The target is a type II toxin-antitoxin system RelE/ParE family toxin from an unclassified Mesorhizobium.

Target sequence: MSEWTILDYIEPTGRNCAADWLAGLSHEAQAVIAQRLLAMEGMKVWSEKWASKLSDWDGLIELRVTYKGVQYRPLGVYQPNKRFVLLGGAIEKGNEMPRRHLDSADRRRKQLQKDPTRVRQHEY

Starting minibinder sequence: NPGLTPEEKARILREKTNLVSYNKVVKDKLIEMAEETKRAIEEAKESGAEDAKAKLAAQKKKLEFYKLVFPVGVAKVEESIQALEDFEATL

The predicted pose of the binder on its target:
Amino acid sequence: MSEWTILDYIEPTGRNCAADWLAGLSHEAQAVIAQRLLAMEGMKVWSEKWASKLSDWDGLIELRVTYKGVQYRPLGVYQPNKRFVLLGGAIEKGNEMPRRHLDSADRRRKQLQKDPTRVRQHEY
Amino acid sequence: NPGLTPEEKARILREKTNLVSYNKVVKDKLIEMAEETKRAIEEAKESGAEDAKAKLAAQKKKLEFYKLVFPVGVAKVEESIQALEDFEATL
């Protein structure tokens, strides 16, 4: 039995922003992130080194994956019943993420609150 | 396990439980991948030549990515690639 379900937010247009963000990364980075997500599906509790709240962004969670010195930050939110919904992602540089990506993830979080069924199971 | 504190015992059990759950997640994904590949082949048999080639190419690209995602499961992924290539050879 998997402990967690990883889902992707789907915009009203049908766009999968997390998949689009991942597709822009190297294949090796995509694979490392996929391996982390699969590991997280099997964990009862996610350590803070793997997932952490963003203090100025209510409800927004950053996942933490480093590969070849690059700090990948998939962004998402928790839902009831151990569901985690990916909203997009960014690359963190100098302990900062571009505000544009945080704004977009926050907007999607609010849209998901209005319609919690706007999700699709994450495809690896 | 004489000498382990209750906290140490709980951590070890949690780690073992996580490994069991992770292994099941990986196993289930590899089964799904194999079934998806069989379906892609069956759908290609019912498609026109261009549609068949496109479906098989898309599935093969996904399988090549999965070789990176499932290093322990590479042999299972390669079995699915071989089944796909065997069918391609009949086109």

All structures and changes in binding described here are computed predictions, not measurements.

The first candidate carries K24L/F70T and ranks far lower than the starting design, which remains the incumbent. Originally, binder K24 only grazes target M1, while F70, in a binder loop, rests against target L38. The mutant cannot be placed reliably on the target. Trading an aromatic ring for a small polar side chain plausibly costs hydrophobic contact with L38, but the effects of the two mutations cannot be separated.

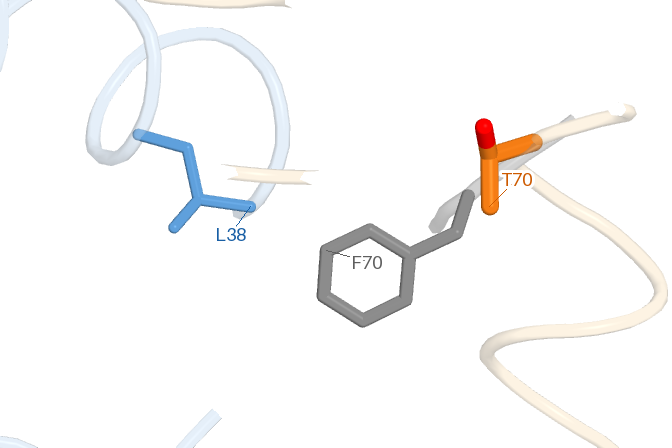
F70T beside target L38, with the candidate overlaid on the incumbent's pose, the old side chain in gray, the new one in orange and the target residue in blue. Only one of the repeated predictions is pictured each time, with dashes for its possible hydrogen bonds; the description keeps to bonds found in a majority of the models.

With P71T, predicted affinity is lower. The binder's loop proline brushes target Q35, whereas threonine makes no lasting contact. Binder L68 and V69 lose their backbone hydrogen bonds to Q35, and binder Y66 loses its bond to target Y124. Gains elsewhere, including a hydrogen bond from binder D28 to the backbone of target M1, do not compensate. Proline's rigidity may hold the neighbouring backbone in position.

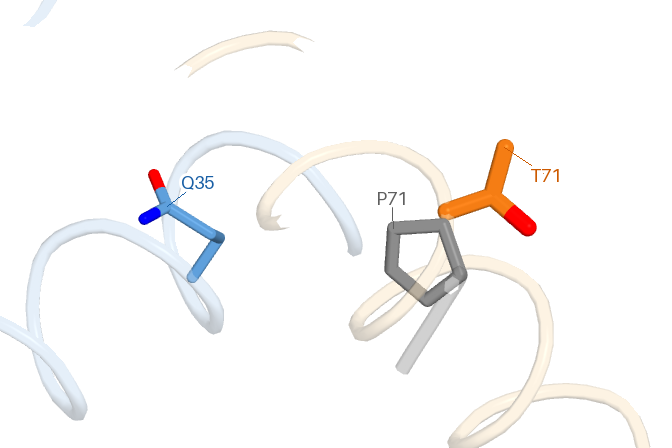
P71T beside target Q35.

V25Y/K29M makes the modelled interaction much weaker. In the incumbent's first helix, V25 sits against target S2 and E41, and K29 lies along target L38 and Y124 while forming a salt bridge with E41. No dependable pose emerges for the candidate. Methionine cannot supply the charge for that bridge, and tyrosine may be too bulky for the valine's space, so either could be responsible.

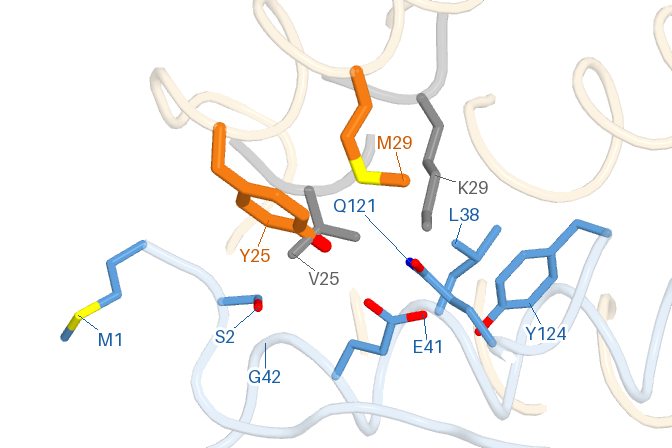
V25Y/K29M overlaid on the incumbent's pose, among target residues including S2, L38, E41 and Y124.

The next candidate, K29R, ranks far lower. Arginine keeps the lysine's contacts with target L38 and Y124 and its salt bridge to target E41, although binder V69 loses its backbone hydrogen bond to target Q35. These contacts hardly explain so large a drop, but positive charge alone appears insufficient here.

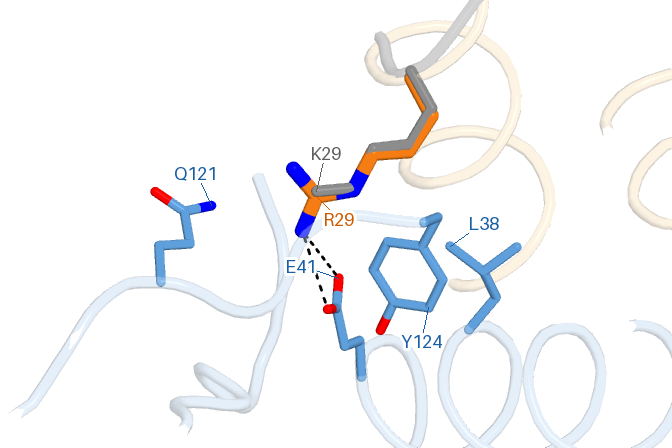
K29R with target L38, E41, Q121 and Y124.

Predicted affinity falls with N18Q/Y22F, both in the binder's first helix. Position 18 still meets target M43, and the ring at 22 still covers target L38 and A39. The unchanged contacts leave open whether the longer amide or the missing hydroxyl is to blame.

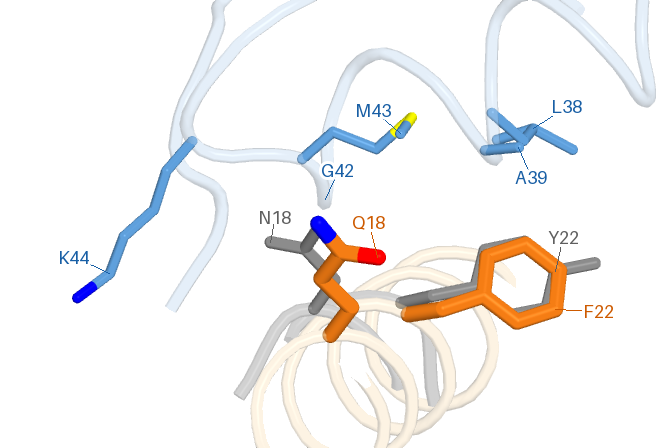
N18Q/Y22F near target L38, A39, G42, M43 and K44.

N18D/E32Q ranks higher and becomes the incumbent. Binder D18 lies against target M43 just as asparagine does, and position 32, further along the first helix, has no persistent target contact in either form. The new negative charge may suit nearby target K44, but no salt bridge appears, and neither mutation is tested alone.

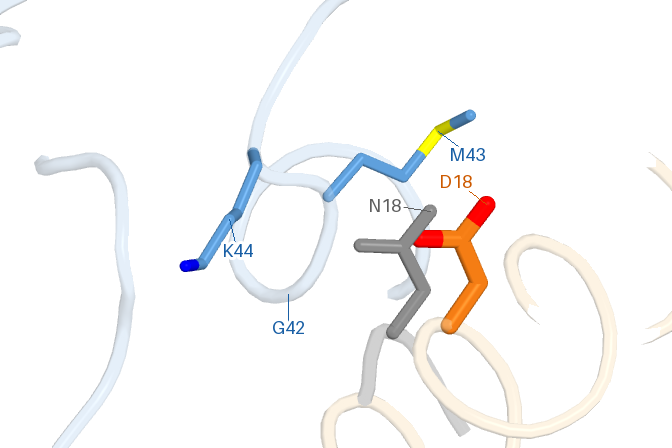
N18D beside target G42, M43 and K44.

Adding K24Q/A54K to this incumbent lowers predicted affinity sharply. Beforehand, binder K24 has only a glancing contact with target M1, and A54, in the binder's second helix, has no stable target partner. Afterwards, the binder's placement is uncertain. Direct contacts do not account for the loss; an effect on the binder's own fold is one possibility.

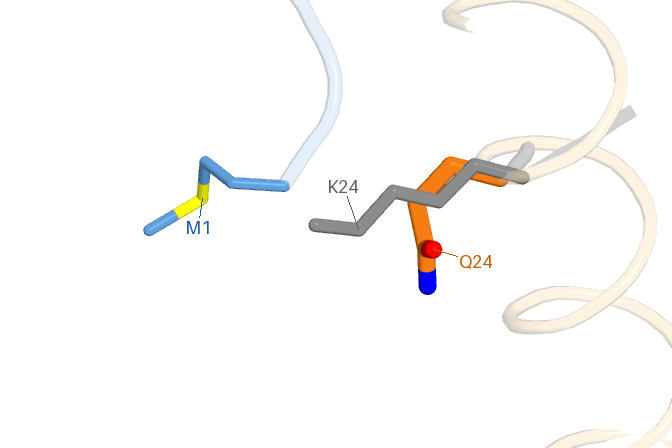
K24Q beside target M1.

For Y22R/F70Y, the modelled interaction gets far weaker. Binder Y22 covers target L38 and A39, whereas arginine leaves L38 and lies along target A39, G42 and M43. The binder's ring at 70 still reaches L38. Removing an aromatic partner from this leucine may be costly, as may bringing a hydroxyl close to it.

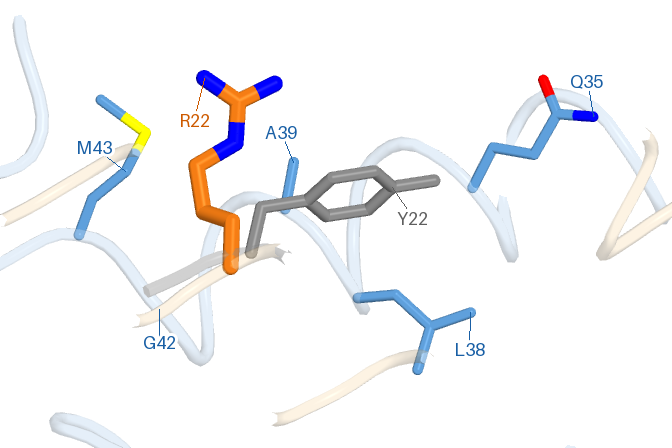
Y22R with target Q35, L38, A39, G42 and M43.

D18E/K29Q ranks far below the incumbent. It alters the binder's contact with target M43 and the lysine that engages target L38, E41 and Y124, and it yields no trustworthy pose. Neutral glutamine cannot form the salt bridge. The result fits a specific need for lysine at 29, as suggested by methionine and arginine, although the longer acid at 18 could contribute.

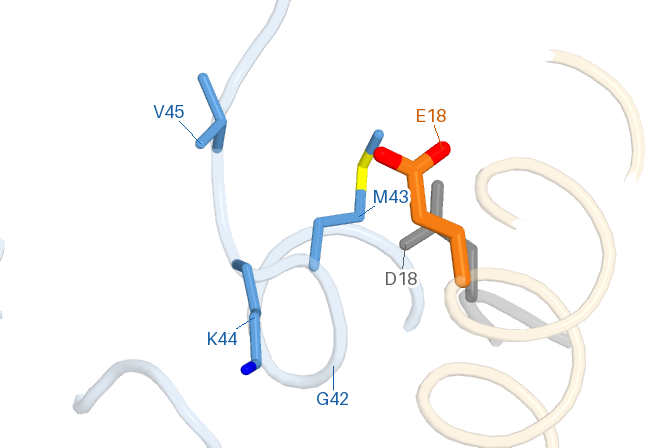
D18E overlaid on the incumbent's pose, near target G42, M43, K44 and V45.

In the binder's second helix, K62D/F65H gives a much lower predicted affinity. The incumbent's K62 skims target E123 and Y124, and its F65 nestles against target Q30, A31 and Y124. The candidate has no well-defined binding position. Aspartate may be repelled by E123, and histidine offers a smaller, more polar surface than phenylalanine.

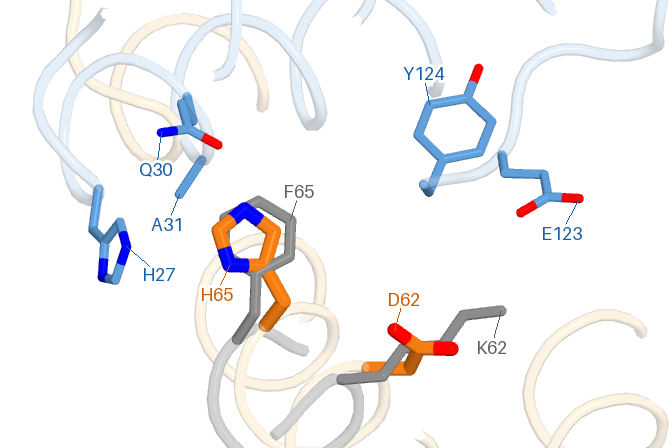
K62D/F65H overlaid on the incumbent's pose, with target H27, Q30, A31, E123 and Y124.

The candidate with S21G/V69A ranks far lower. Binder S21 sits against target G42 and hydrogen-bonds to its backbone, while glycine leaves only a faint contact. At the end of the binder's second helix, V69 meets target A31 and A34 and makes a backbone hydrogen bond to target Q35. Alanine retains only A31, though binder F65 now reaches A34. Both mutations remove contacts, so this candidate alone cannot assign the loss.

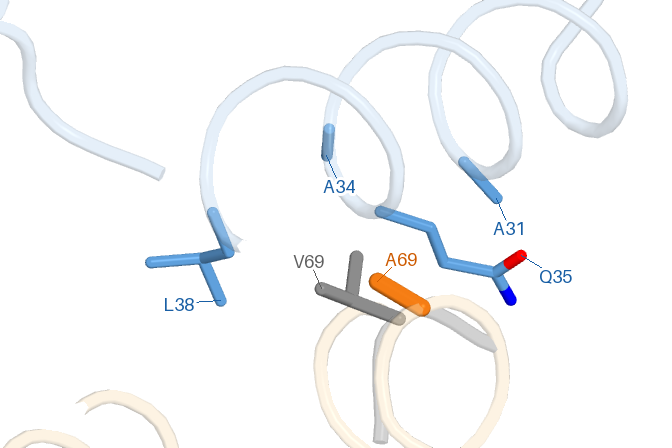
V69A facing target A31, A34, Q35 and L38.

V25S/Y66L greatly weakens the modelled interaction. The binder shifts, and its residue 25 leaves target S2 and E41 to hydrogen-bond with the backbone of target A39 and G42. Binder L66 lacks the tyrosine's packing and hydrogen bond with target Y124 and just grazes target L38. Binder D18 moves from target M43 to S47 and W50, while binder S21 and Y22 lose target G42 and L38, respectively. The new polar contacts seem a poor exchange for the original fit.

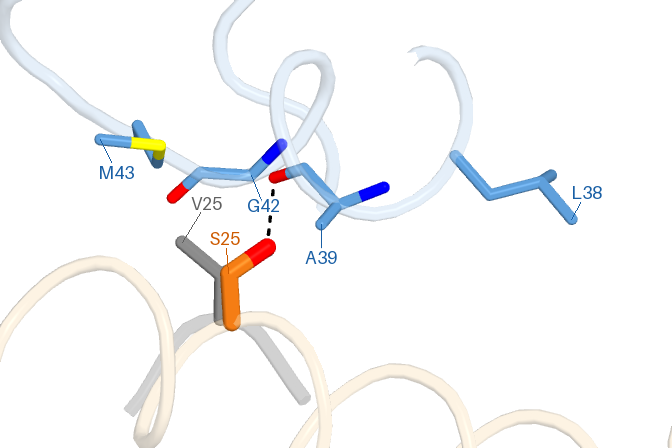
V25S near target L38, A39, G42 and M43, with the incumbent overlaid on the candidate's pose.

S21G on its own raises predicted affinity and is carried forward. The hydrogen bond to the backbone of target G42 disappears, leaving a light touch, but binder V25 gains contact with target L38. Removing the side chain may let the first helix settle more closely, which could outweigh a hydrogen bond. This also points to V69A as the damaging mutation in the earlier pair.

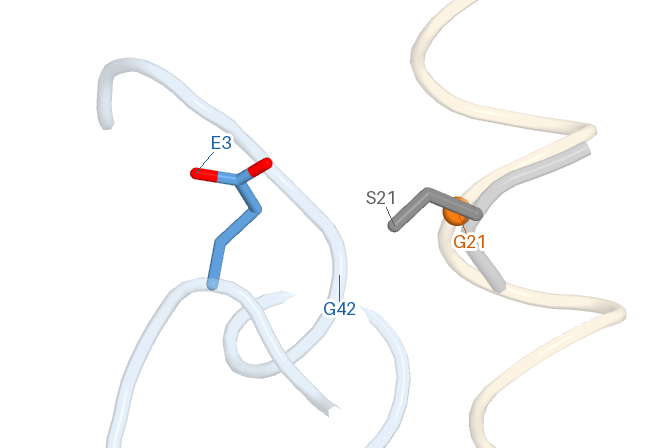
S21G with target E3 and G42.

With E36K/V72S, the modelled interaction gets stronger, and this candidate takes over as the incumbent. E36, in the binder's first helix, has no regular target partner, whereas lysine forms a salt bridge with target E123. Binder loop position 72 makes no sustained contact before or after. Reversing the charge near an acidic residue is a plausible explanation, though a contribution from V72S cannot be excluded.

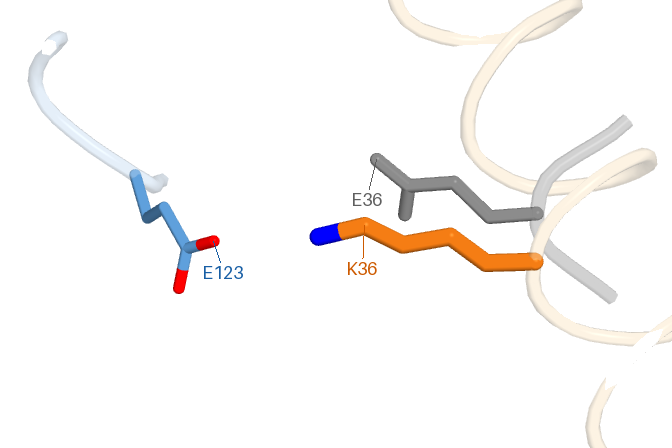
E36K beside target E123.

D28Q/V69R ranks much lower. In the incumbent, D28 only brushes target M1, while V69 fits against target A31 and A34. The mutant complex is too uncertain to interpret. A long, charged arginine probably suits these small nonpolar residues poorly. Together with the alanine result, this suggests a preference for a medium-sized hydrophobic side chain, although D28Q is not tested separately.

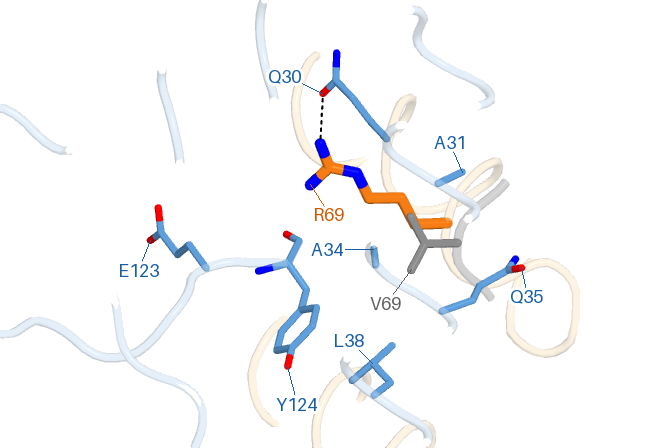
V69R among target residues including A31, A34, Q35 and L38.

Predicted affinity is far lower with Y66V. The binder's tyrosine lies against target Y124 and hydrogen-bonds to its backbone. Valine keeps no consistent target contact, and binder L68 also loses target H27. Like the leucine tried earlier, valine lacks both the ring's reach and the hydroxyl, and either feature may matter.

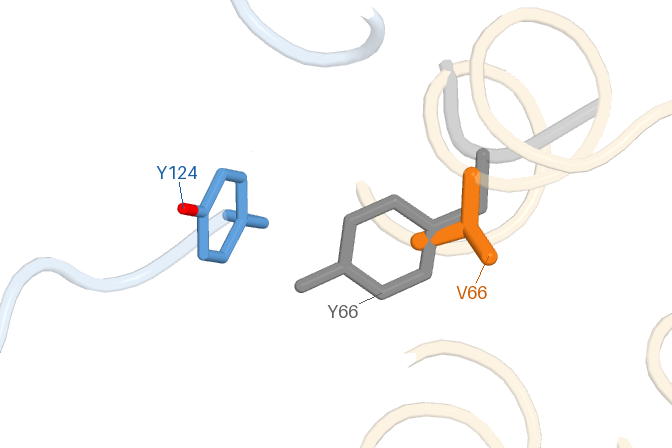
Y66V beside target Y124.

The best design carries N18D/S21G/E32Q/E36K/V72S. It ranks far higher than the start, and its interface is predicted with confidence.

Final sequence: NPGLTPEEKARILREKTDLVGYNKVVKDKLIQMAEKTKRAIEEAKESGAEDAKAKLAAQKKKLEFYKLVFPSGVAKVEESIQALEDFEATL

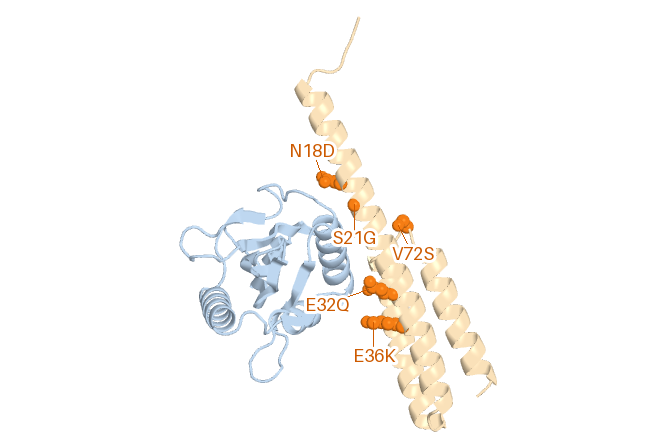
The final complex, with the target in pale blue, the binder in pale orange and the side chains that differ from the start as orange spheres.

The predictions favor a binder that covers the nonpolar face of the target helix bearing A31, A34, L38 and A39. Binder Y22, V25, K29 and F70 gather around target L38, while binder F65, L68 and V69 surround target A31. The preferred side chains are aromatic at 22, 65 and 70 and compact and hydrophobic at 25 and 69, although this evidence comes from paired mutations. Single mutations make a firmer case for lysine at 29, bridging to target E41; tyrosine at 66, reaching target Y124; glycine at 21, opposite target G42; and proline at 71 in the loop. Aspartate at 18 beside target M43 and lysine at 36 beside target E123 are also favored, each as part of a pair.

The changes to avoid, by these predictions, are replacing binder K29 even with arginine, shortening Y66, removing the loop proline, and putting polar, charged or poorly sized side chains in the binder's hydrophobic patch. Close nonpolar fit, with complementary charges at its edges, appears to count for more than added hydrogen bonds.